Editing an antibody Fv against a bacterial cytotoxic translational repressor

The target is the cytotoxic translational repressor of a bacterial toxin-antitoxin stability system.

Target sequence: MKWIIETTKKAGKQLNKLPESARLAYFTLAKEMELYGPYRTNWQHYGKLKNSDDCYHCHIVSGKPTYVVCWEIQDKKLKILEVYYVGTHENVPY

Starting Fv, numbered sequentially along each chain: VH: QVQLVQSGAEVKKPGESVKVSCKASGYTFTSYAMHWVRQAPGQGLEWMGWILADNGETQYNEKFKGRVTITADKSTSTAYMELSSLRSEDTAVYYCARMNKVDGYWGQGTTVTVSS VL: DIQMTQSPSSLSASVGDRVTITCKASQNILLNLAWYQQKPGKAPKLLISSASSLQSGVPSRFSGSGSGTDFTLTISSLQPEDFATYFCQQLMGPPLTFGQGTKVEIK

This is the structural model for those sequences.
């Protein structure tokens, strides 16, 4: 069973504002998570966020600016996760 | 430049444990997963698990369930792999590696020999 | 688990030959494939990341292609230093898995 990738309303709006290269990188990440889940050690700076139950992040584009995706595992049994941030490193919610 | 330097060769008897170290330099240790991979003589490569040094999160290959423990010491930028209840089949070269979709850096390997 | 099936298991070739090694993944791994070279007694050396991205310092006679499940490593003109074992690795998900290797031998 594939993972269900949900997005918050805020993250959906952020996604629509990304430059094309960052959007393509995001959709690659989302496809990987759909097929094989949220543990993305193959992405740069992948890590679990401090003071969170199951929140994770990685860098999807390195440069000026660096783009970051944050997601939370909502239900491991049902394989549901939610992307809640897609934006620059400067503005990360953590 | 990224370097991974491993501890020296070990000779063990069945039933013992071995702990291999991997000291990282040339990058931010906590920003990348560290993987452990082994290679038995004349055979292919076998992934054992990974650790995120930032928070200690690990995942292990089910094949080694209960026998492998991977740890990290952020203050020394050193990862460790411990394999317990050794068997002759565990004779191999053990590697640490920093692997992702853009690069891959490997330690020099640590030979572990398990013999009666 | 994702199995990586590599062929051939060995080959004999001469300096100057074109060499092609294939790797099949049992499931879609997108571009999450690496090619490694290993010489006896040495750690693996990364040649190609993300299926086709040549690593710095690797000669341009090495190239990789493919996506999804079918991948190819090509050495356009084999050199004496290229006699080694080559293997692919998927990085899509754990357990990370490797092909069984292709030993490239003289003659």
């Amino acid at each position: 069973m594939k993972w269900i990738i949900e997005t918050t309303k805020k993250a959906g709006k952020q996604l629509n504002k990304l430059p094309e290269s960052a959007r393509l990188a995001y959709f690659t990440l989302a496809k990987e998570m759909e097929l094989y889940g949220p543990y993305r050690t193959n992405w740069q700076h992948y890590g679990k966020l401090k003071n969170s139950d199951d929140c994770y992040h990685c860098h999807i584009v390195s440069g000026k600016p660096t783009y970051v995706v944050c997601w939370e595992i909502q239900d491991k049994k049902l394989k549901i996760l939610e992307v809640y941030y897609v934006g620059t490193h400067e503005n990360v919610p953590y | 430049q990224v370097q991974l330097v491993q501890s020296g060769a070990e000779v063990k008897k069945p039933g013992e444990s071995v702990k291999v170290s991997c000291k990282a330099s040339g990058y931010t240790f906590t920003s990348y997963a560290m993987h452990w991979v082994r290679q038995a003589p004349g055979q292919g490569l076998e992934w054992m698990g990974w650790i995120l040094a930032d928070n200690g999160e690990t995942q292990y290959n089910e094949k080694f369930k209960g026998r492998v423990t991977i740890t990290a010491d952020k203050s020394t930028s050193t990862a460790y792999m411990e394999l317990s209840s050794l068997r002759s089949e565990d004779t191999a070269v053990y590697y640490c590696a920093r692997m992702n979709k853009v690069d891959g850096y490997w330690g020099q390997g640590t030979t572990v020999t398990v013999s009666s | 688990d994702i199995q990586m099936t590599q062929s051939p298991s060995s080959l004999s070739a001469s300096v100057g030959d074109r060499v092609t090694i294939t790797c099949k993944a049992s499931q879609n791994i997108l571009l999450n494939l690496a090619w490694y070279q290993q010489k006896p007694g040495k750690a693996p050396k990364l040649l190609i990341s993300s299926a086709s991205s040549l690593q710095s310092g690797v000669p341009s006679r090495f190239s990789g292609s493919g996506s999804g499940t079918d991948f190819t490593l090509t050495i356009s003109s084999l050199q004496p230093e290229d006699f080694a074992t080559y293997f692919c690795q998927q990085l899509m998900g754990p357990p990370l898995t490797f092909g069984q290797g292709t030993k490239v031998e003289i003659k």

All structures and binding outcomes here come from computed predictions of the interface, not from measurements.

Problem 1. How do heavy S31->G and Y32->R in CDR-H1, with heavy L52->R in CDR-H2, compare with the starting baseline?

Solution. The variant underperforms in silico. Heavy L52 lies against target Y46, whereas arginine hydrogen-bonds to the backbone of target H45 and Y46. Heavy G31 trades packing on target H45 for a backbone hydrogen bond. Elsewhere, heavy A33, N100 and V102 lose their contacts with target T41, N42 and Q44, which may outweigh the gains. The edits are dropped.

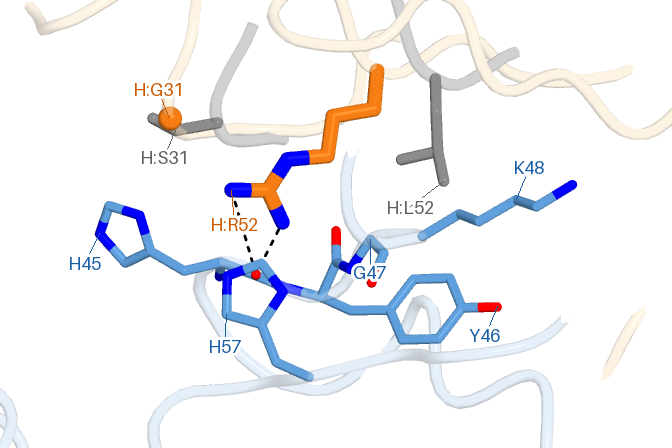
Heavy L52->R and S31->G near target H45, Y46, G47 and K48, with old side chains gray, new ones orange and target residues blue. Throughout, dashed lines are the polar contacts of just the one model drawn; the discussion ignores those that don't recur across predictions.

Problem 2. What does light N32->S in CDR-L1 do?

Solution. It is predicted to bind far more weakly, so the baseline stands. The asparagine hydrogen-bonds to target E32 and N42, and serine is probably too short to bridge them. The variant cannot be placed reliably on the target, so its contacts are unknown.

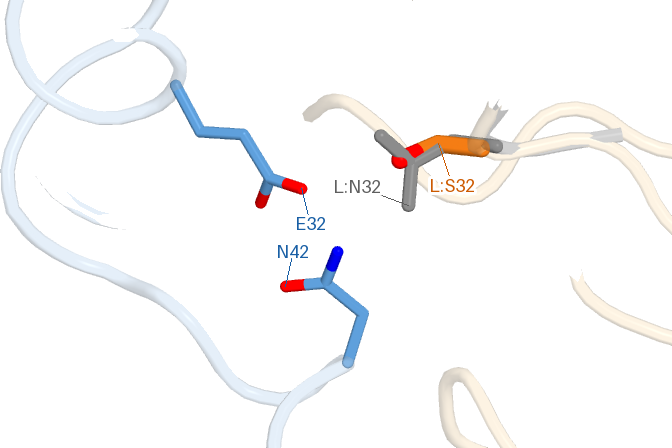
Light N32->S beside target E32 and N42.

Problem 3. What follows from heavy M99->V and N100->I in CDR-H3, together with light L91->I in CDR-L3?

Solution. This variant outperforms the baseline in silico and replaces it. Heavy 99 still only grazes target T41, and heavy 100 still rests on target N42. Light I91 keeps the backbone hydrogen bond to target N42 and adds packing against it, while heavy L52 shifts from target Y46 to G47. Beta-branched side chains may fit more snugly around target N42, but no single edit can take the credit.

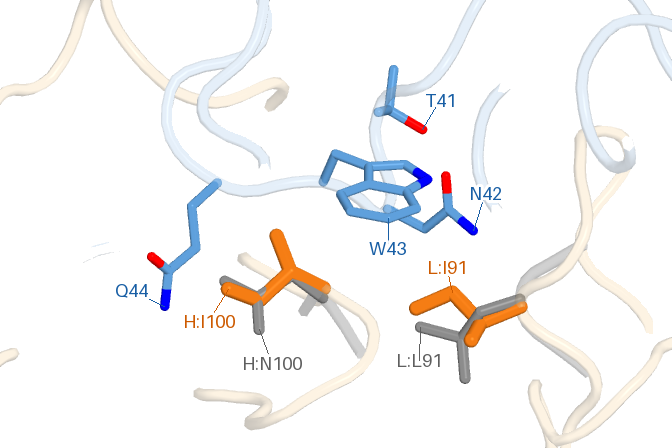
Heavy N100->I and light L91->I with target T41, N42, W43 and Q44.

Problem 4. How does heavy S31->Y in CDR-H1 fare?

Solution. Predicted binding is about the same, and serine stays. Tyrosine preserves the packing on target H45 and adds a hydrogen bond between their backbones. Some packing appears elsewhere, but the hydrogen bonds from heavy E57 to target Y56 and from light Q27 to target Y36 disappear. Gains and losses may cancel.

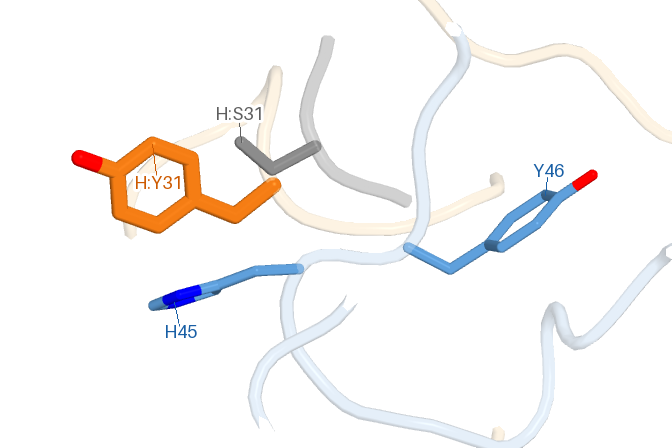
Heavy S31->Y beside target H45 and Y46.

Problem 5. What is the effect of light P94->S in CDR-L3?

Solution. The variant is predicted to bind more tightly and becomes the baseline. Neither proline nor serine touches the target consistently, and light Q27 loses its packing on target Y36, so the contacts do not explain the gain. Removing proline's backbone constraint may let the loop settle more comfortably.

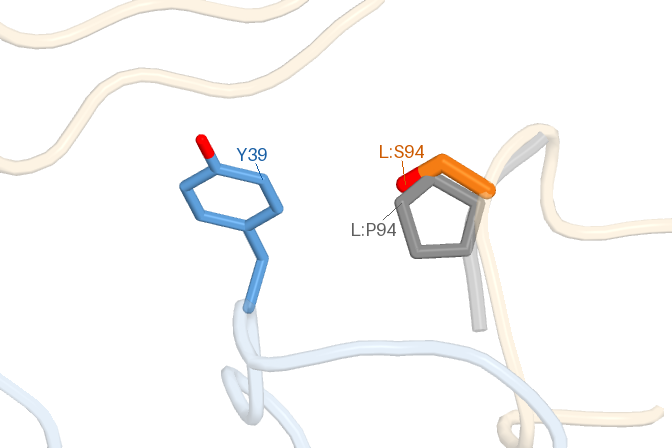
Light P94->S shown with target Y39.

Problem 6. What happens with heavy Y32->F in CDR-H1, heavy L52->G in CDR-H2 and light N32->H in CDR-L1?

Solution. The combination underperforms by a wide margin in silico and is set aside. In the current baseline, heavy Y32 meets target Q44, heavy L52 covers target Y46 and G47, and light N32 bonds to target E32 and N42. The variant has no trustworthy modelled pose. Losing light N32 is a plausible cause, given the serine result, although glycine also removes the heavy 52 side chain.

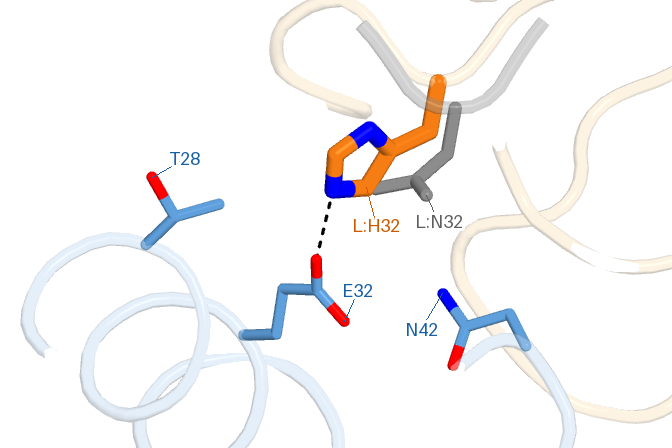
Light N32->H with target T28, E32 and N42.

Problem 7. How does light I91->H in CDR-L3 compare with the baseline?

Solution. Weaker binding is predicted, so isoleucine remains. Histidine still lies against target N42 but loses the backbone hydrogen bond to it, and heavy E57 loses its bond to target Y56. The rigid ring may push the CDR-L3 backbone out of hydrogen-bonding position.

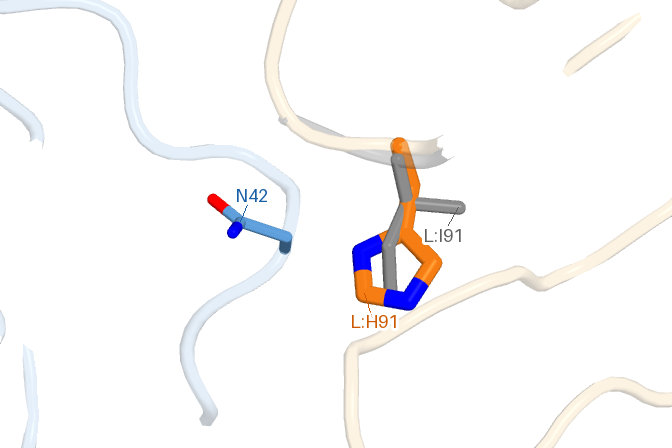
Light I91->H beside target N42.

Problem 8. What comes of heavy E57->D in CDR-H2?

Solution. It roughly matches the baseline in silico and is not adopted. The shorter acid gives up the hydrogen bond to target Y56 and only brushes target K48. Heavy N55 loses its packing on target K48, while heavy D54 gains a salt bridge to target K50. Either that bridge compensates or the bond to target Y56 contributes little.

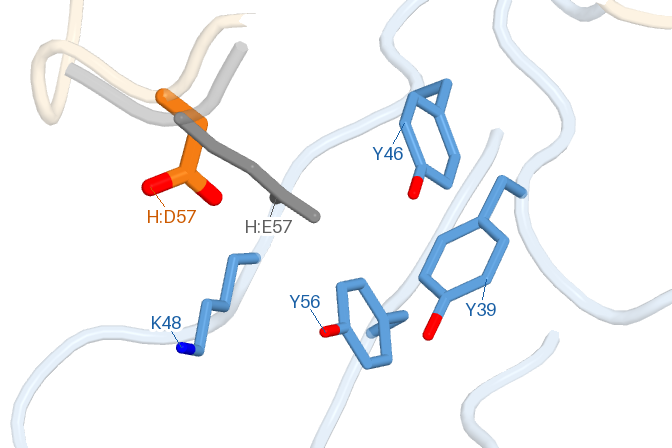
Heavy E57->D with target Y39, Y46, K48 and Y56.

Problem 9. What does heavy I100->F in CDR-H3 do?

Solution. The variant is predicted to bind much more weakly and is dropped. Isoleucine rests on target N42, and phenylalanine reaches target Q44 as well, so the contacts alone do not explain the loss. The aromatic ring may be too bulky for a site that accommodates asparagine and isoleucine.

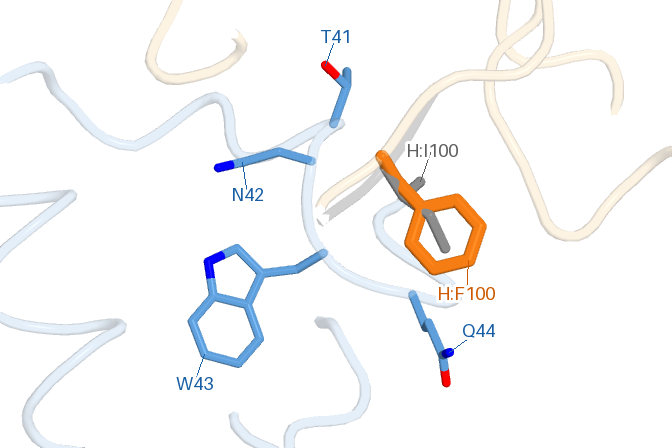
Heavy I100->F with target T41, N42, W43 and Q44.

Problem 10. How does heavy N55->S in CDR-H2 fare?

Solution. It outperforms the baseline in silico and is carried forward. Both side chains sit against target K48, and no change in contacts accounts for the difference. A smaller polar residue may fit more easily beside the lysine or suit the loop's shape.

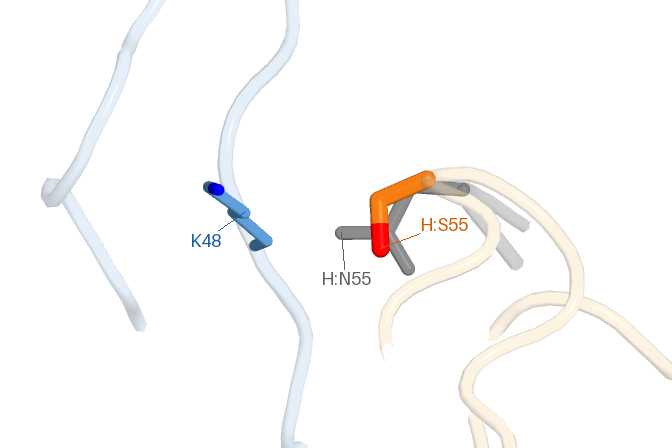
Heavy N55->S beside target K48.

Problem 11. What is the effect of heavy Y32->S in CDR-H1?

Solution. Predicted binding is essentially unchanged, and the baseline keeps tyrosine. The ring leans on target Q44, whereas serine makes no lasting contact. Heavy S31 also loses a hydrogen bond to target H45. These interactions appear to be dispensable.

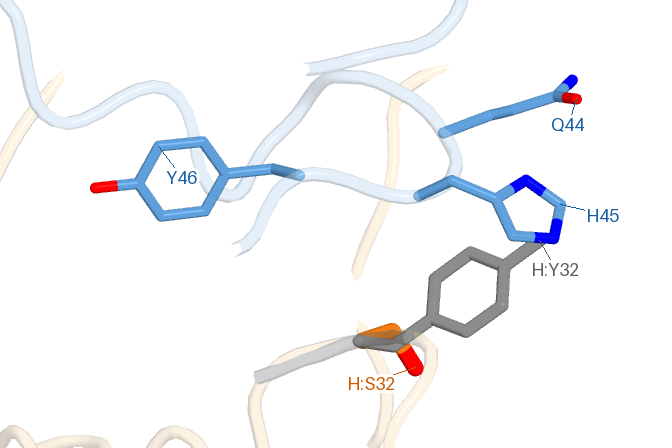
Heavy Y32->S with target Q44, H45 and Y46.

Problem 12. What follows from heavy Q59->I in CDR-H2, light L30->I in CDR-L1 and light G93->R in CDR-L3?

Solution. Together they underperform in silico, and none is kept. Heavy 59 loses its packing on target Y39. Light 30 still skims target K31 and E32 but no longer L35. Light R93 presses on target Y36, which glycine only grazes, and light Q27 and N28 also gain contact with that tyrosine. Meanwhile, light M92 leaves target L35. Losing that hydrophobic contact may matter, but the edits' effects cannot be separated.

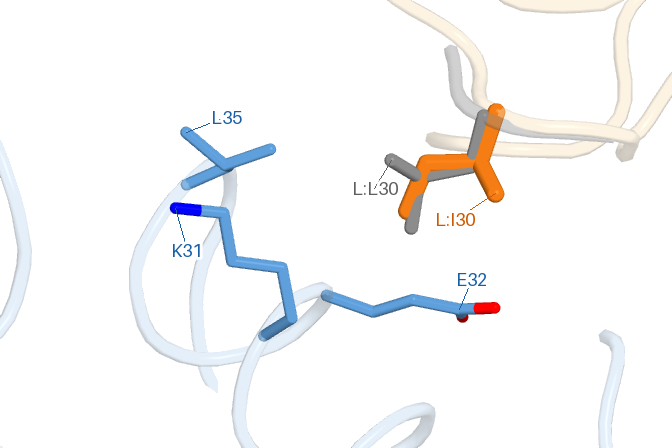
Light L30->I with target K31, E32 and L35.

Problem 13. What happens with heavy L52->F and E57->R in CDR-H2, plus light L30->N in CDR-L1?

Solution. Far weaker binding is predicted, and the baseline holds. Heavy F52 covers target Y46 and G47 as leucine does. Heavy R57 leaves target Y56 for Y39 and brings a positive charge close to target K76. Light N30 brushes target T28 in place of K31, E32 and L35. Heavy S31 and S55 also lose contacts with target H45 and K48. Charge repulsion may contribute, which fits the tolerance for aspartate at heavy 57, but arginine is not tested alone.

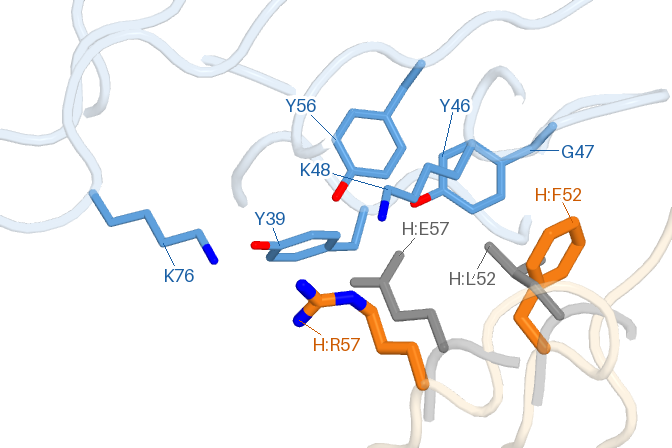
Heavy L52->F and E57->R with target Y39, Y46, G47, Y56 and K76.

Problem 14. How does light G93->I in CDR-L3 compare with the baseline?

Solution. The variant underperforms in silico, so glycine stays. Isoleucine turns a glancing contact with target Y36 into packing, and light N28 gains a backbone hydrogen bond to the same tyrosine. As in the variant with arginine here, light M92 loses target L35. The repeated pattern suggests that bulk at light 93 disturbs the neighboring methionine, at a cost the new contacts do not repay.

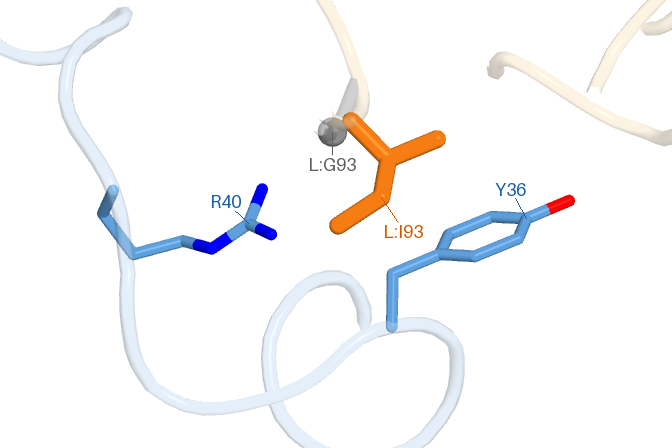
Light G93->I beside target Y36 and R40.

Problem 15. What comes of light I91->R in CDR-L3?

Solution. It is about level with the baseline in silico, and isoleucine is retained. Arginine loses the packing on target N42 but preserves the backbone hydrogen bond. Histidine does the reverse and underperforms, which suggests that the bond matters more than the packing at this position.

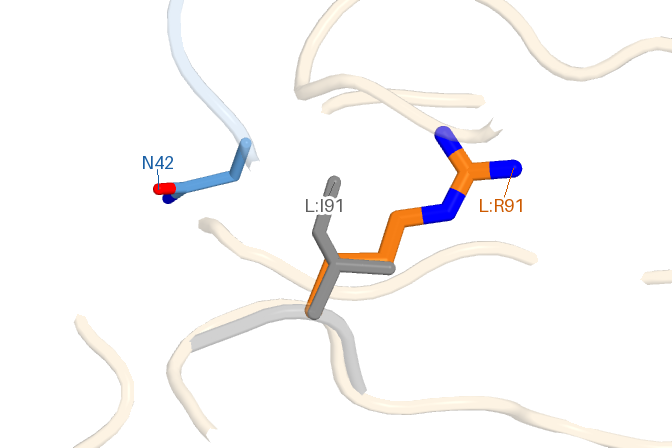
Light I91->R beside target N42.

The best design overall carries heavy N55->S, M99->V and N100->I with light L91->I and P94->S. It is predicted to bind far more tightly than the start, and its interface is modelled with confidence.

Final Fv: VH: QVQLVQSGAEVKKPGESVKVSCKASGYTFTSYAMHWVRQAPGQGLEWMGWILADSGETQYNEKFKGRVTITADKSTSTAYMELSSLRSEDTAVYYCARVIKVDGYWGQGTTVTVSS VL: DIQMTQSPSSLSASVGDRVTITCKASQNILLNLAWYQQKPGKAPKLLISSASSLQSGVPSRFSGSGSGTDFTLTISSLQPEDFATYFCQQIMGSPLTFGQGTKVEIK

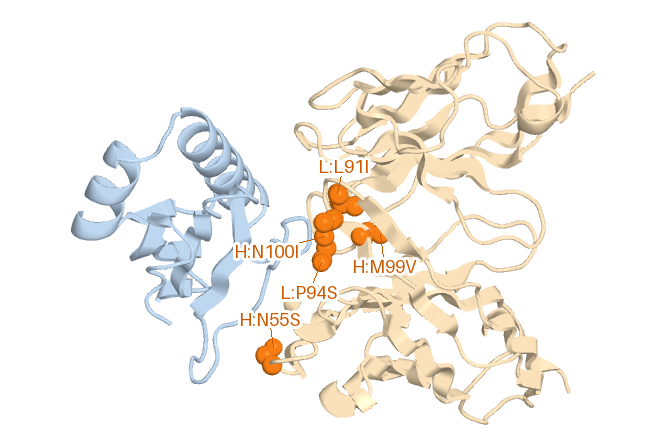
The whole final complex, with the target pale blue, the binder pale orange and side chains that differ from the start as orange spheres.

The predictions favor a binder that fits closely around target N42 and the helix bearing target E32, L35 and Y36. Light N32 supplies an amide that bonds to target E32 and N42. Heavy K101, which is never edited, forms a salt bridge with target E32 and a backbone hydrogen bond with target N42. Heavy 100 suits a compact side chain such as isoleucine, and light 91 suits one that preserves its backbone bond to target N42, as isoleucine and arginine do. Hydrophobic light M92 lies along the helix, best followed by glycine at light 93 and serine at light 94.

In CDR-H2, the predictions favor serine at heavy 55 beside target K48 and accept either acid at heavy 57. Leucine at heavy 52 covers target Y46 and G47, though its replacements are tested only in combinations. Heavy 31 and 32 tolerate the single edits tried, without gain. The predictions argue against replacing light N32, against phenylalanine at heavy 100, histidine at light 91 or bulk at light 93, and, less certainly, against a positive charge near target K76.